# Mutating an antibody Fv against a phage head closure protein

Our target was a phage head closure protein: MSVGDPIVIERSEDGIDWQPWMTLHCLNVNKTRSTEYVEAGGEQNASYVTFRVRWNRRLPEVEADTTRHRIVWRGRVFDIRGYDDYQYQHRKVDLAGVSYG

We started from this Fv, numbered sequentially along each chain: VH: DVQLQESGPSLVKPSQTLSLTCSVTGDSDNDNGVSWIRKFPGNRLEYMGYVFYNGTTNYNPSLKSRISITRDTSKNQYYLDLNSVTTEDTATYYCANLFGYYWGQGTLVTVSA VL: DIVLTQSPATLSVTPGNSVSLSCRASQSVDDNLHWYQQKSHESPRLLIKAVSIRASGIPSRFSGSGSGTDFTLSINSVETEDFGMYFCQQYDILTNTFGGGTKLEIK

Every structure and effect you will meet here was computed rather than measured.

## Round 1: light Asn32→Leu

We began with light Asn32→Leu, in CDR-L1, and its predicted effect on binding was positive. Asparagine had only grazed target Thr23, and leucine did the same, so the contacts don't explain the gain. This variant became the running best.

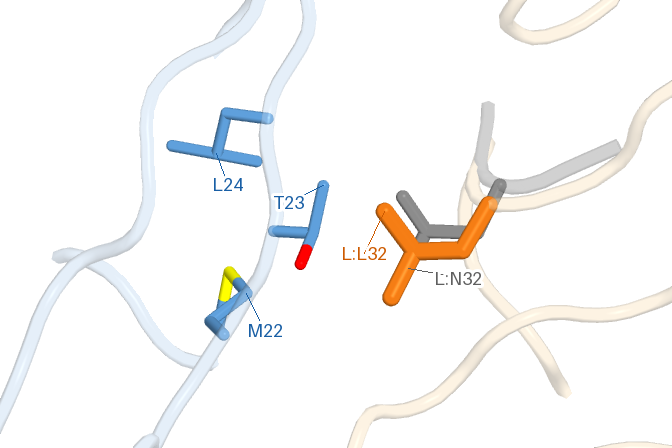
Light Asn32→Leu beside target Met22, Thr23 and Leu24, with the old side chain gray, the new one orange and the target's residues blue. Each close-up shows one of several predicted models, with close polar atoms joined by dashes; the text counts only contacts that most of the models share.

## Round 2: heavy Phe52→Met

Next to the running best, the heavy Phe52→Met variant, altered in CDR-H2, was predicted to bind far worse. The phenylalanine ring had lain against target Val8, Glu10 and Pro20; with methionine, no reliable pose emerged. Both are hydrophobic, so perhaps a flexible chain could not stand in for a flat ring. We kept phenylalanine.

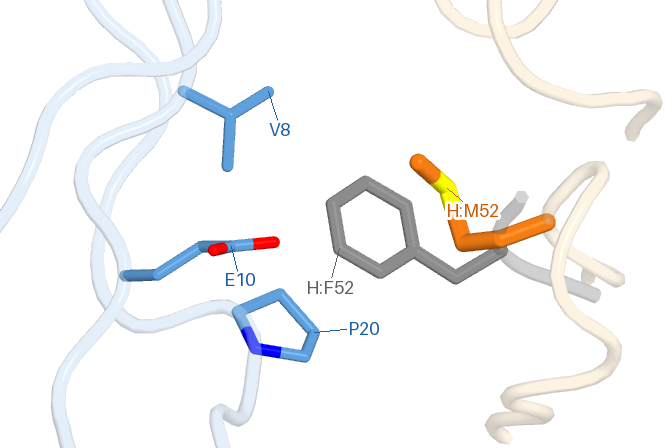
Heavy Phe52→Met, laid onto the earlier pose, with target Val8, Glu10 and Pro20.

## Round 3: heavy Asp29→Phe and Thr56→Ser

With heavy Asp29→Phe in CDR-H1 and heavy Thr56→Ser in CDR-H2, the binder was expected to grip about as tightly as the running best. Aspartate had touched target Arg74, while phenylalanine found no lasting partner. Serine traded threonine's contact with target Pro20 for a hydrogen bond to target Gln19, and heavy Tyr50 came to rest on that proline. Losses and gains may have cancelled. Neither mutation was kept.

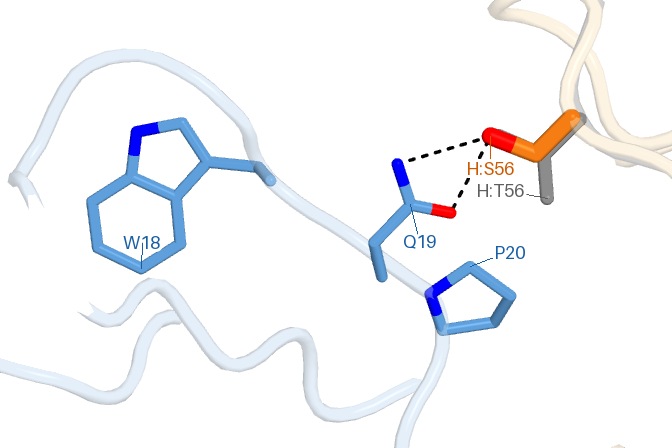
Heavy Thr56→Ser with target Trp18, Gln19 and Pro20.

## Round 4: heavy Asn54→Trp and Phe99→Trp

Then came heavy Asn54→Trp in CDR-H2 with heavy Phe99→Trp in CDR-H3, and the computed effect was strongly negative. Asparagine had hydrogen-bonded to the backbone of target Trp18, and phenylalanine had nestled against target Val8, Pro6 and Thr23. The double mutant could not be placed with confidence. Either bulky tryptophan might have crowded the interface, and we dropped both.

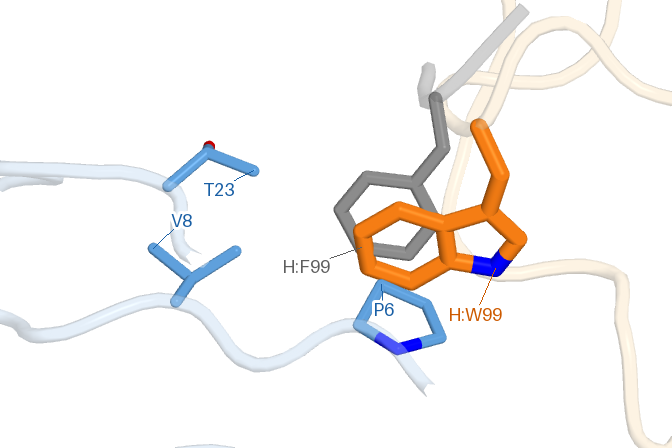
Heavy Phe99→Trp, laid onto the earlier pose, with target Pro6, Val8 and Thr23.

## Round 5: heavy Phe52→Leu and light Tyr91→Thr

The variant combining heavy Phe52→Leu with light Tyr91→Thr, in CDR-L3, was predicted to bind far worse than the running best. Notice that two rings went at once: one covering target Val8, Glu10 and Pro20, the other touching target Thr23 and hydrogen-bonding to target His25. No dependable pose remained. The smaller side chains may have left gaps, but we couldn't apportion the blame, and kept neither.

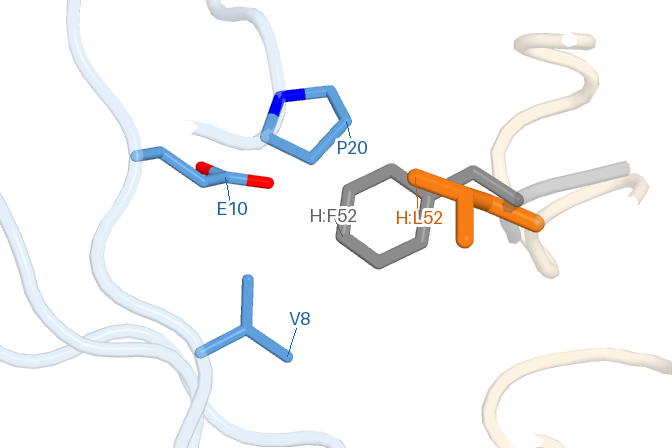
Heavy Phe52→Leu, laid onto the earlier pose, with target Val8, Glu10 and Pro20.

## Round 6: heavy Leu98→Ile

Once heavy Leu98→Ile was made in CDR-H3, the modelled grip was far looser. Leucine had no consistent contact with the target, yet its isomer left the pose uncertain. The contacts offer no explanation; possibly branching nearer the backbone disturbed the loop carrying heavy Phe99 and Tyr101. Leucine stayed.

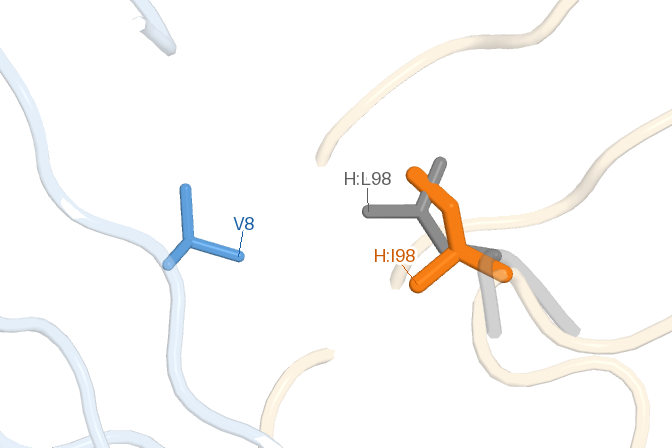
Heavy Leu98→Ile, laid onto the earlier pose, with target Val8.

## Round 7: heavy Phe52→Tyr

The predicted effect of heavy Phe52→Tyr was positive. Tyrosine preserved the ring's contacts with target Val8, Glu10 and Pro20 and added a hydrogen bond to that glutamate, although heavy Tyr53 stopped leaning on it. A hydroxyl suits a carboxylate at the edge of a hydrophobic patch, which plausibly explains the gain. Tyrosine joined light Leu32 in the running best.

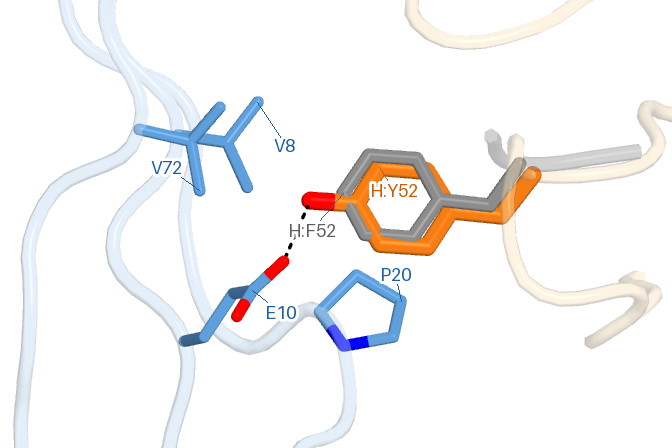
Heavy Phe52→Tyr with target Val8, Glu10, Pro20 and Val72.

## Round 8: light Asp30→Gln and Ile93→Ala

Against the running best, a variant with light Asp30→Gln in CDR-L1 and light Ile93→Ala in CDR-L3 was predicted to bind better. Aspartate had rested against target Asn56. The longer glutamine also reached target Arg57, hydrogen-bonding to its backbone and side chain, while light Asp92 gained a salt bridge to the same arginine.

Meanwhile, isoleucine's contacts with target Pro20, Trp21 and Met22 gave way to alanine's faint brush with target Trp21 and Arg58. This round alone couldn't divide the credit. We carried both mutations forward.

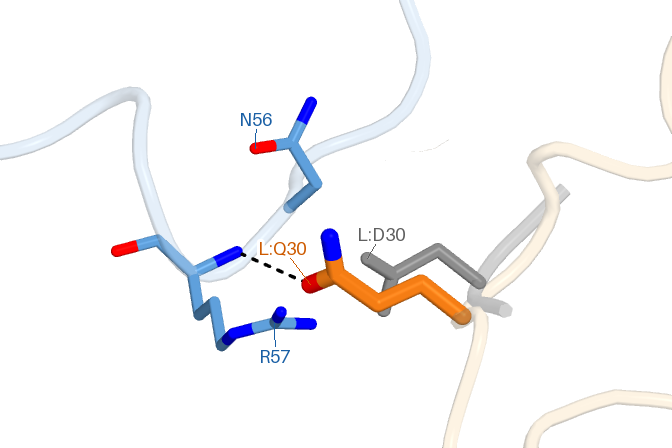
Light Asp30→Gln with target Asn56 and Arg57.

## Round 9: heavy Asn54→Trp

With heavy Asn54→Trp on its own, the binder was expected to hold on far more loosely. The asparagine that hydrogen-bonded to the backbone of target Trp18 was gone, and no trustworthy pose appeared. This spot seemed to need a small polar side chain. That could account for round 4, leaving tryptophan at heavy 99 unjudged. We retained asparagine.

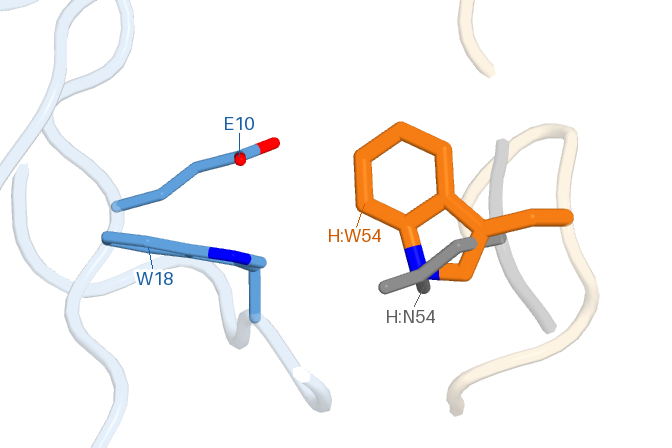
Heavy Asn54→Trp, laid onto the earlier pose, with target Glu10 and Trp18.

## Round 10: heavy Tyr101→Asp

Heavy Tyr101→Asp, in CDR-H3, had a strongly negative effect on predicted binding. Tyrosine had pressed against target Pro6 and His25, hydrogen-bonding to that histidine and to the backbone of target Gly4. Aspartate instead formed a salt bridge with target Arg91, in a different pose. Removing the ring apparently cost the binder an anchor, so tyrosine stayed.

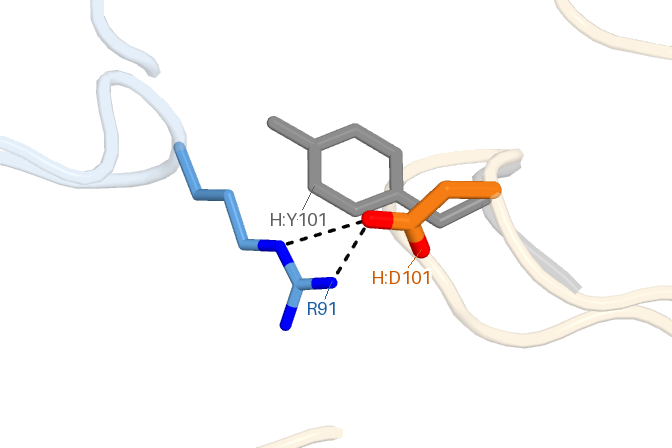
Heavy Tyr101→Asp near target Arg91, with the old binder laid onto the new pose.

## Round 11: heavy Tyr101→Glu

The heavy Tyr101→Glu variant was computed to bind worse than the running best. Again the binder adopted a different pose, with glutamate lying against target Arg91 and forming a salt bridge. Its extra reach may have softened the loss relative to aspartate, but neither acid replaced tyrosine's hold on target Gly4, Pro6 and His25. The running best stood.

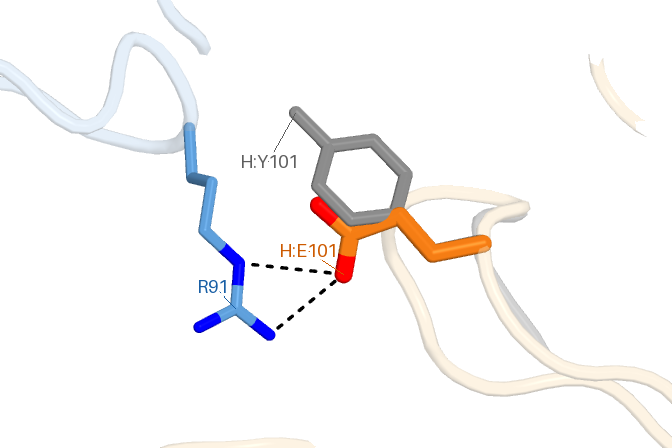
Heavy Tyr101→Glu near target Arg91, with the old binder laid onto the new pose.

## Round 12: light Ala93→Ile

Once light Ala93→Ile restored the original residue, the predicted grip was looser. Where alanine had hardly met the target, isoleucine touched target Pro20 and Met22 and made a backbone hydrogen bond to target Thr23. Light Asp92 and heavy Tyr53 also gained contacts.

But look at the cost: heavy Tyr50, Thr56 and Tyr101 lost their packing against target Pro20, Gln19 and His25, respectively. The larger side chain may have kept the heavy chain from settling. Alanine evidently mattered in its own right, and we kept it.

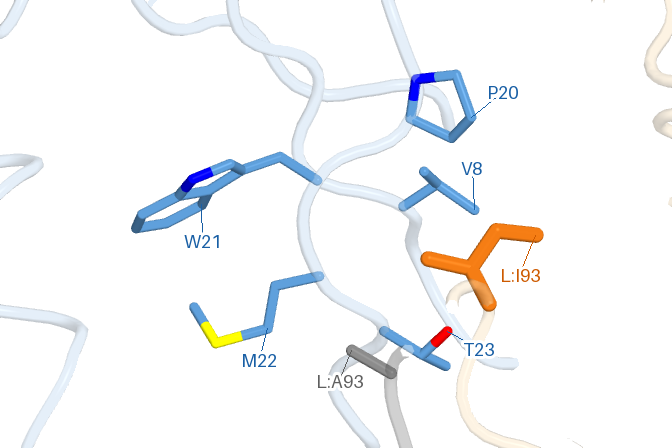
Light Ala93→Ile with target Val8, Pro20, Trp21, Met22 and Thr23, with the old binder laid onto the new pose.

## Round 13: light Gln30→Glu

The computed effect of light Gln30→Glu was strongly negative. Glutamate still touched target Asn56, but swapped glutamine's hydrogen bonds with target Arg57 for a salt bridge, and light Asp92 lost its own bridge to that arginine. Glutamine's amide can donate a hydrogen bond to a backbone carbonyl, which a carboxylate cannot, and the acids may also have competed for one charge. Glutamine remained.

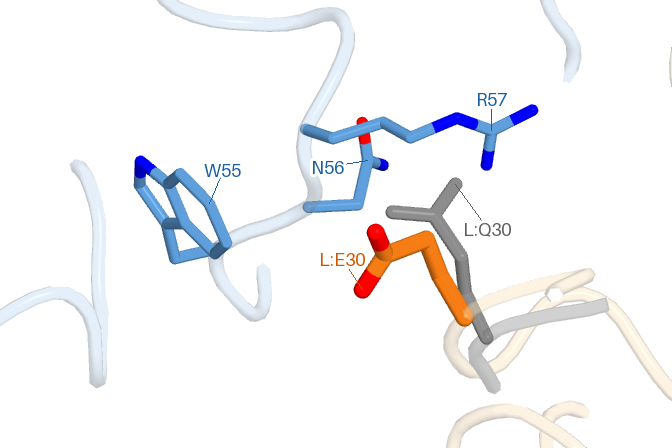
Light Gln30→Glu with target Trp55, Asn56 and Arg57.

## Round 14: light Lys49→Thr

Next to the running best, the framework variant light Lys49→Thr was predicted to bind far worse. Lysine had stretched along target Gly4 and His25, hydrogen-bonding to the glycine's backbone. The shorter threonine touched target Val3 and hydrogen-bonded to the histidine, and the pose shifted.

Heavy Tyr53 and light Leu94 picked up contacts, but light Gln30 lost part of its hold on target Arg57, and light Ala50 lost its backbone hydrogen bond to target Arg54. Lysine's reach probably helped align the light chain, and we left it in place.

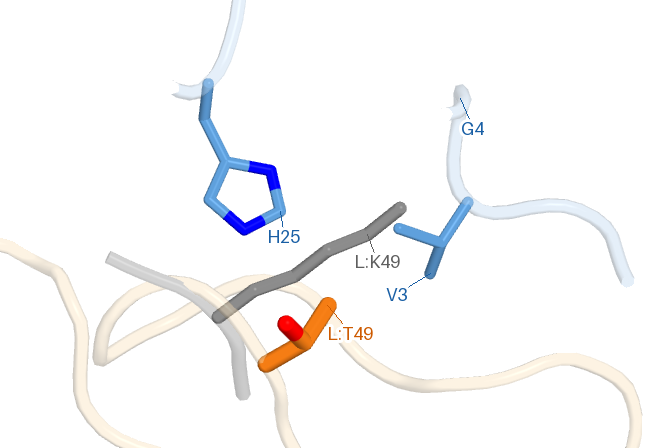
Light Lys49→Thr with target Val3, Gly4 and His25.

## Round 15: heavy Tyr52→Glu

With heavy Tyr52→Glu, the expected grip was far looser, and no convincing pose was found. The mutation removed the ring covering target Val8 and Pro20, and put a negative charge where tyrosine had hydrogen-bonded to target Glu10. Lost packing and repulsion could both have contributed. We kept tyrosine.

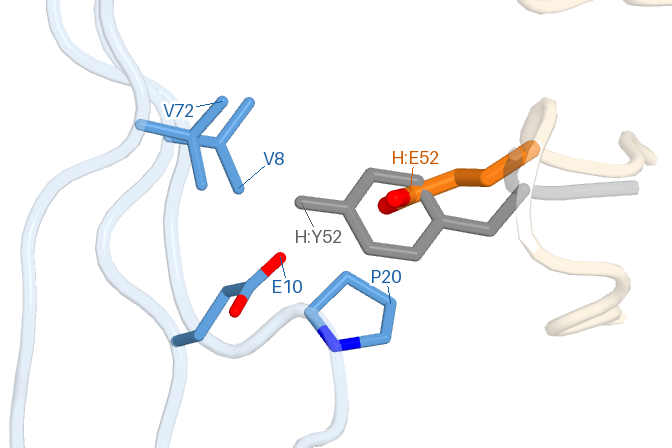
Heavy Tyr52→Glu, laid onto the earlier pose, with target Val8, Glu10, Pro20 and Val72.

## Round 16: heavy Asp29→Tyr and light Ala93→Ile

Together, heavy Asp29→Tyr and light Ala93→Ile had a negative effect on predicted binding. Aspartate had formed a salt bridge with target Arg74 and a backbone hydrogen bond with target Gly75; tyrosine merely lay against the arginine. Isoleucine regained target Pro20, Trp21 and Met22, and light Leu32 met target Thr23 and His25.

However, heavy Tyr50 again lost target Pro20, and heavy Tyr101 let go of target His25. Isoleucine alone had already been unfavorable, so we couldn't blame the new tyrosine. Neither mutation was kept.

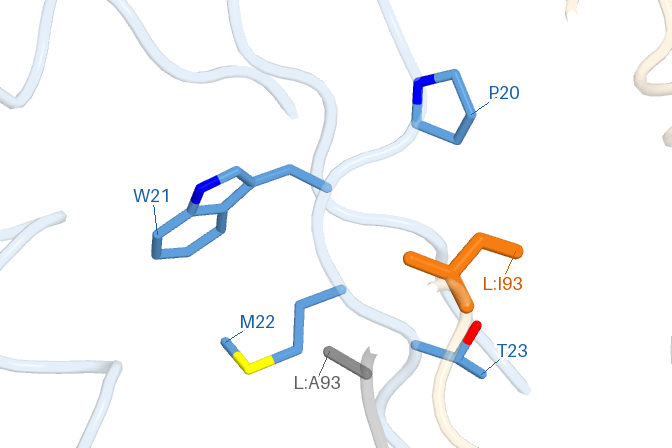
Light Ala93→Ile with target Pro20, Trp21, Met22 and Thr23, with the old binder laid onto the new pose.

## The design as a whole

The overall best came from round 8, carrying heavy Phe52→Tyr and light Asp30→Gln, Asn32→Leu and Ile93→Ala. It was predicted to bind far better than the start, with a confidently modelled interface.

Here is its sequence: VH: DVQLQESGPSLVKPSQTLSLTCSVTGDSDNDNGVSWIRKFPGNRLEYMGYVYYNGTTNYNPSLKSRISITRDTSKNQYYLDLNSVTTEDTATYYCANLFGYYWGQGTLVTVSA VL: DIVLTQSPATLSVTPGNSVSLSCRASQSVQDLLHWYQQKSHESPRLLIKAVSIRASGIPSRFSGSGSGTDFTLSINSVETEDFGMYFCQQYDALTNTFGGGTKLEIK

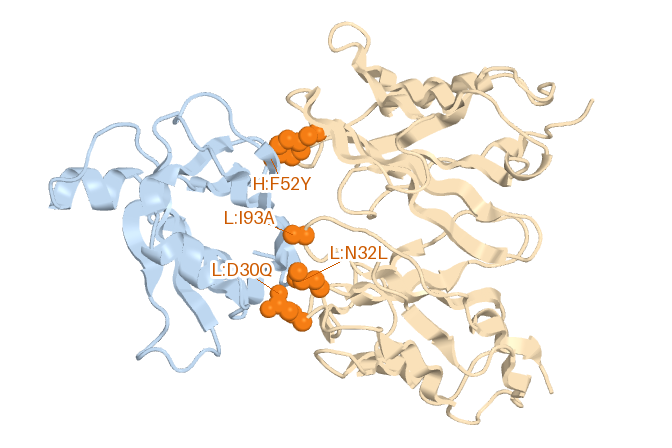
The final complex, with the target pale blue, the binder pale orange and the side chains that differ from the start as orange spheres.

## What this target wants

So what did the predictions favor? On the heavy chain, they favored aromatic rings: tyrosine at 52 for target Val8, Glu10 and Pro20, and tyrosine at 101 for target Gly4, Pro6 and His25. They also preferred the small polar Asn54 at the backbone of target Trp18, and leucine at 98. Heavy Phe99 and light Tyr91 lay against target Thr23, though neither was tested alone.

On the light chain, they favored a neutral amide at 30 for target Arg57, leaving the salt bridge to light Asp92. They also favored lysine's reach at 49, a small side chain at 93 and, for unclear reasons, leucine at 32.

They argued against acids at heavy 52, heavy 101 and light 30, against losing the ring at heavy 52, and against bulk at heavy 54 or light 93. In these models, a new contact was no bargain when it came at the expense of those already holding the pose.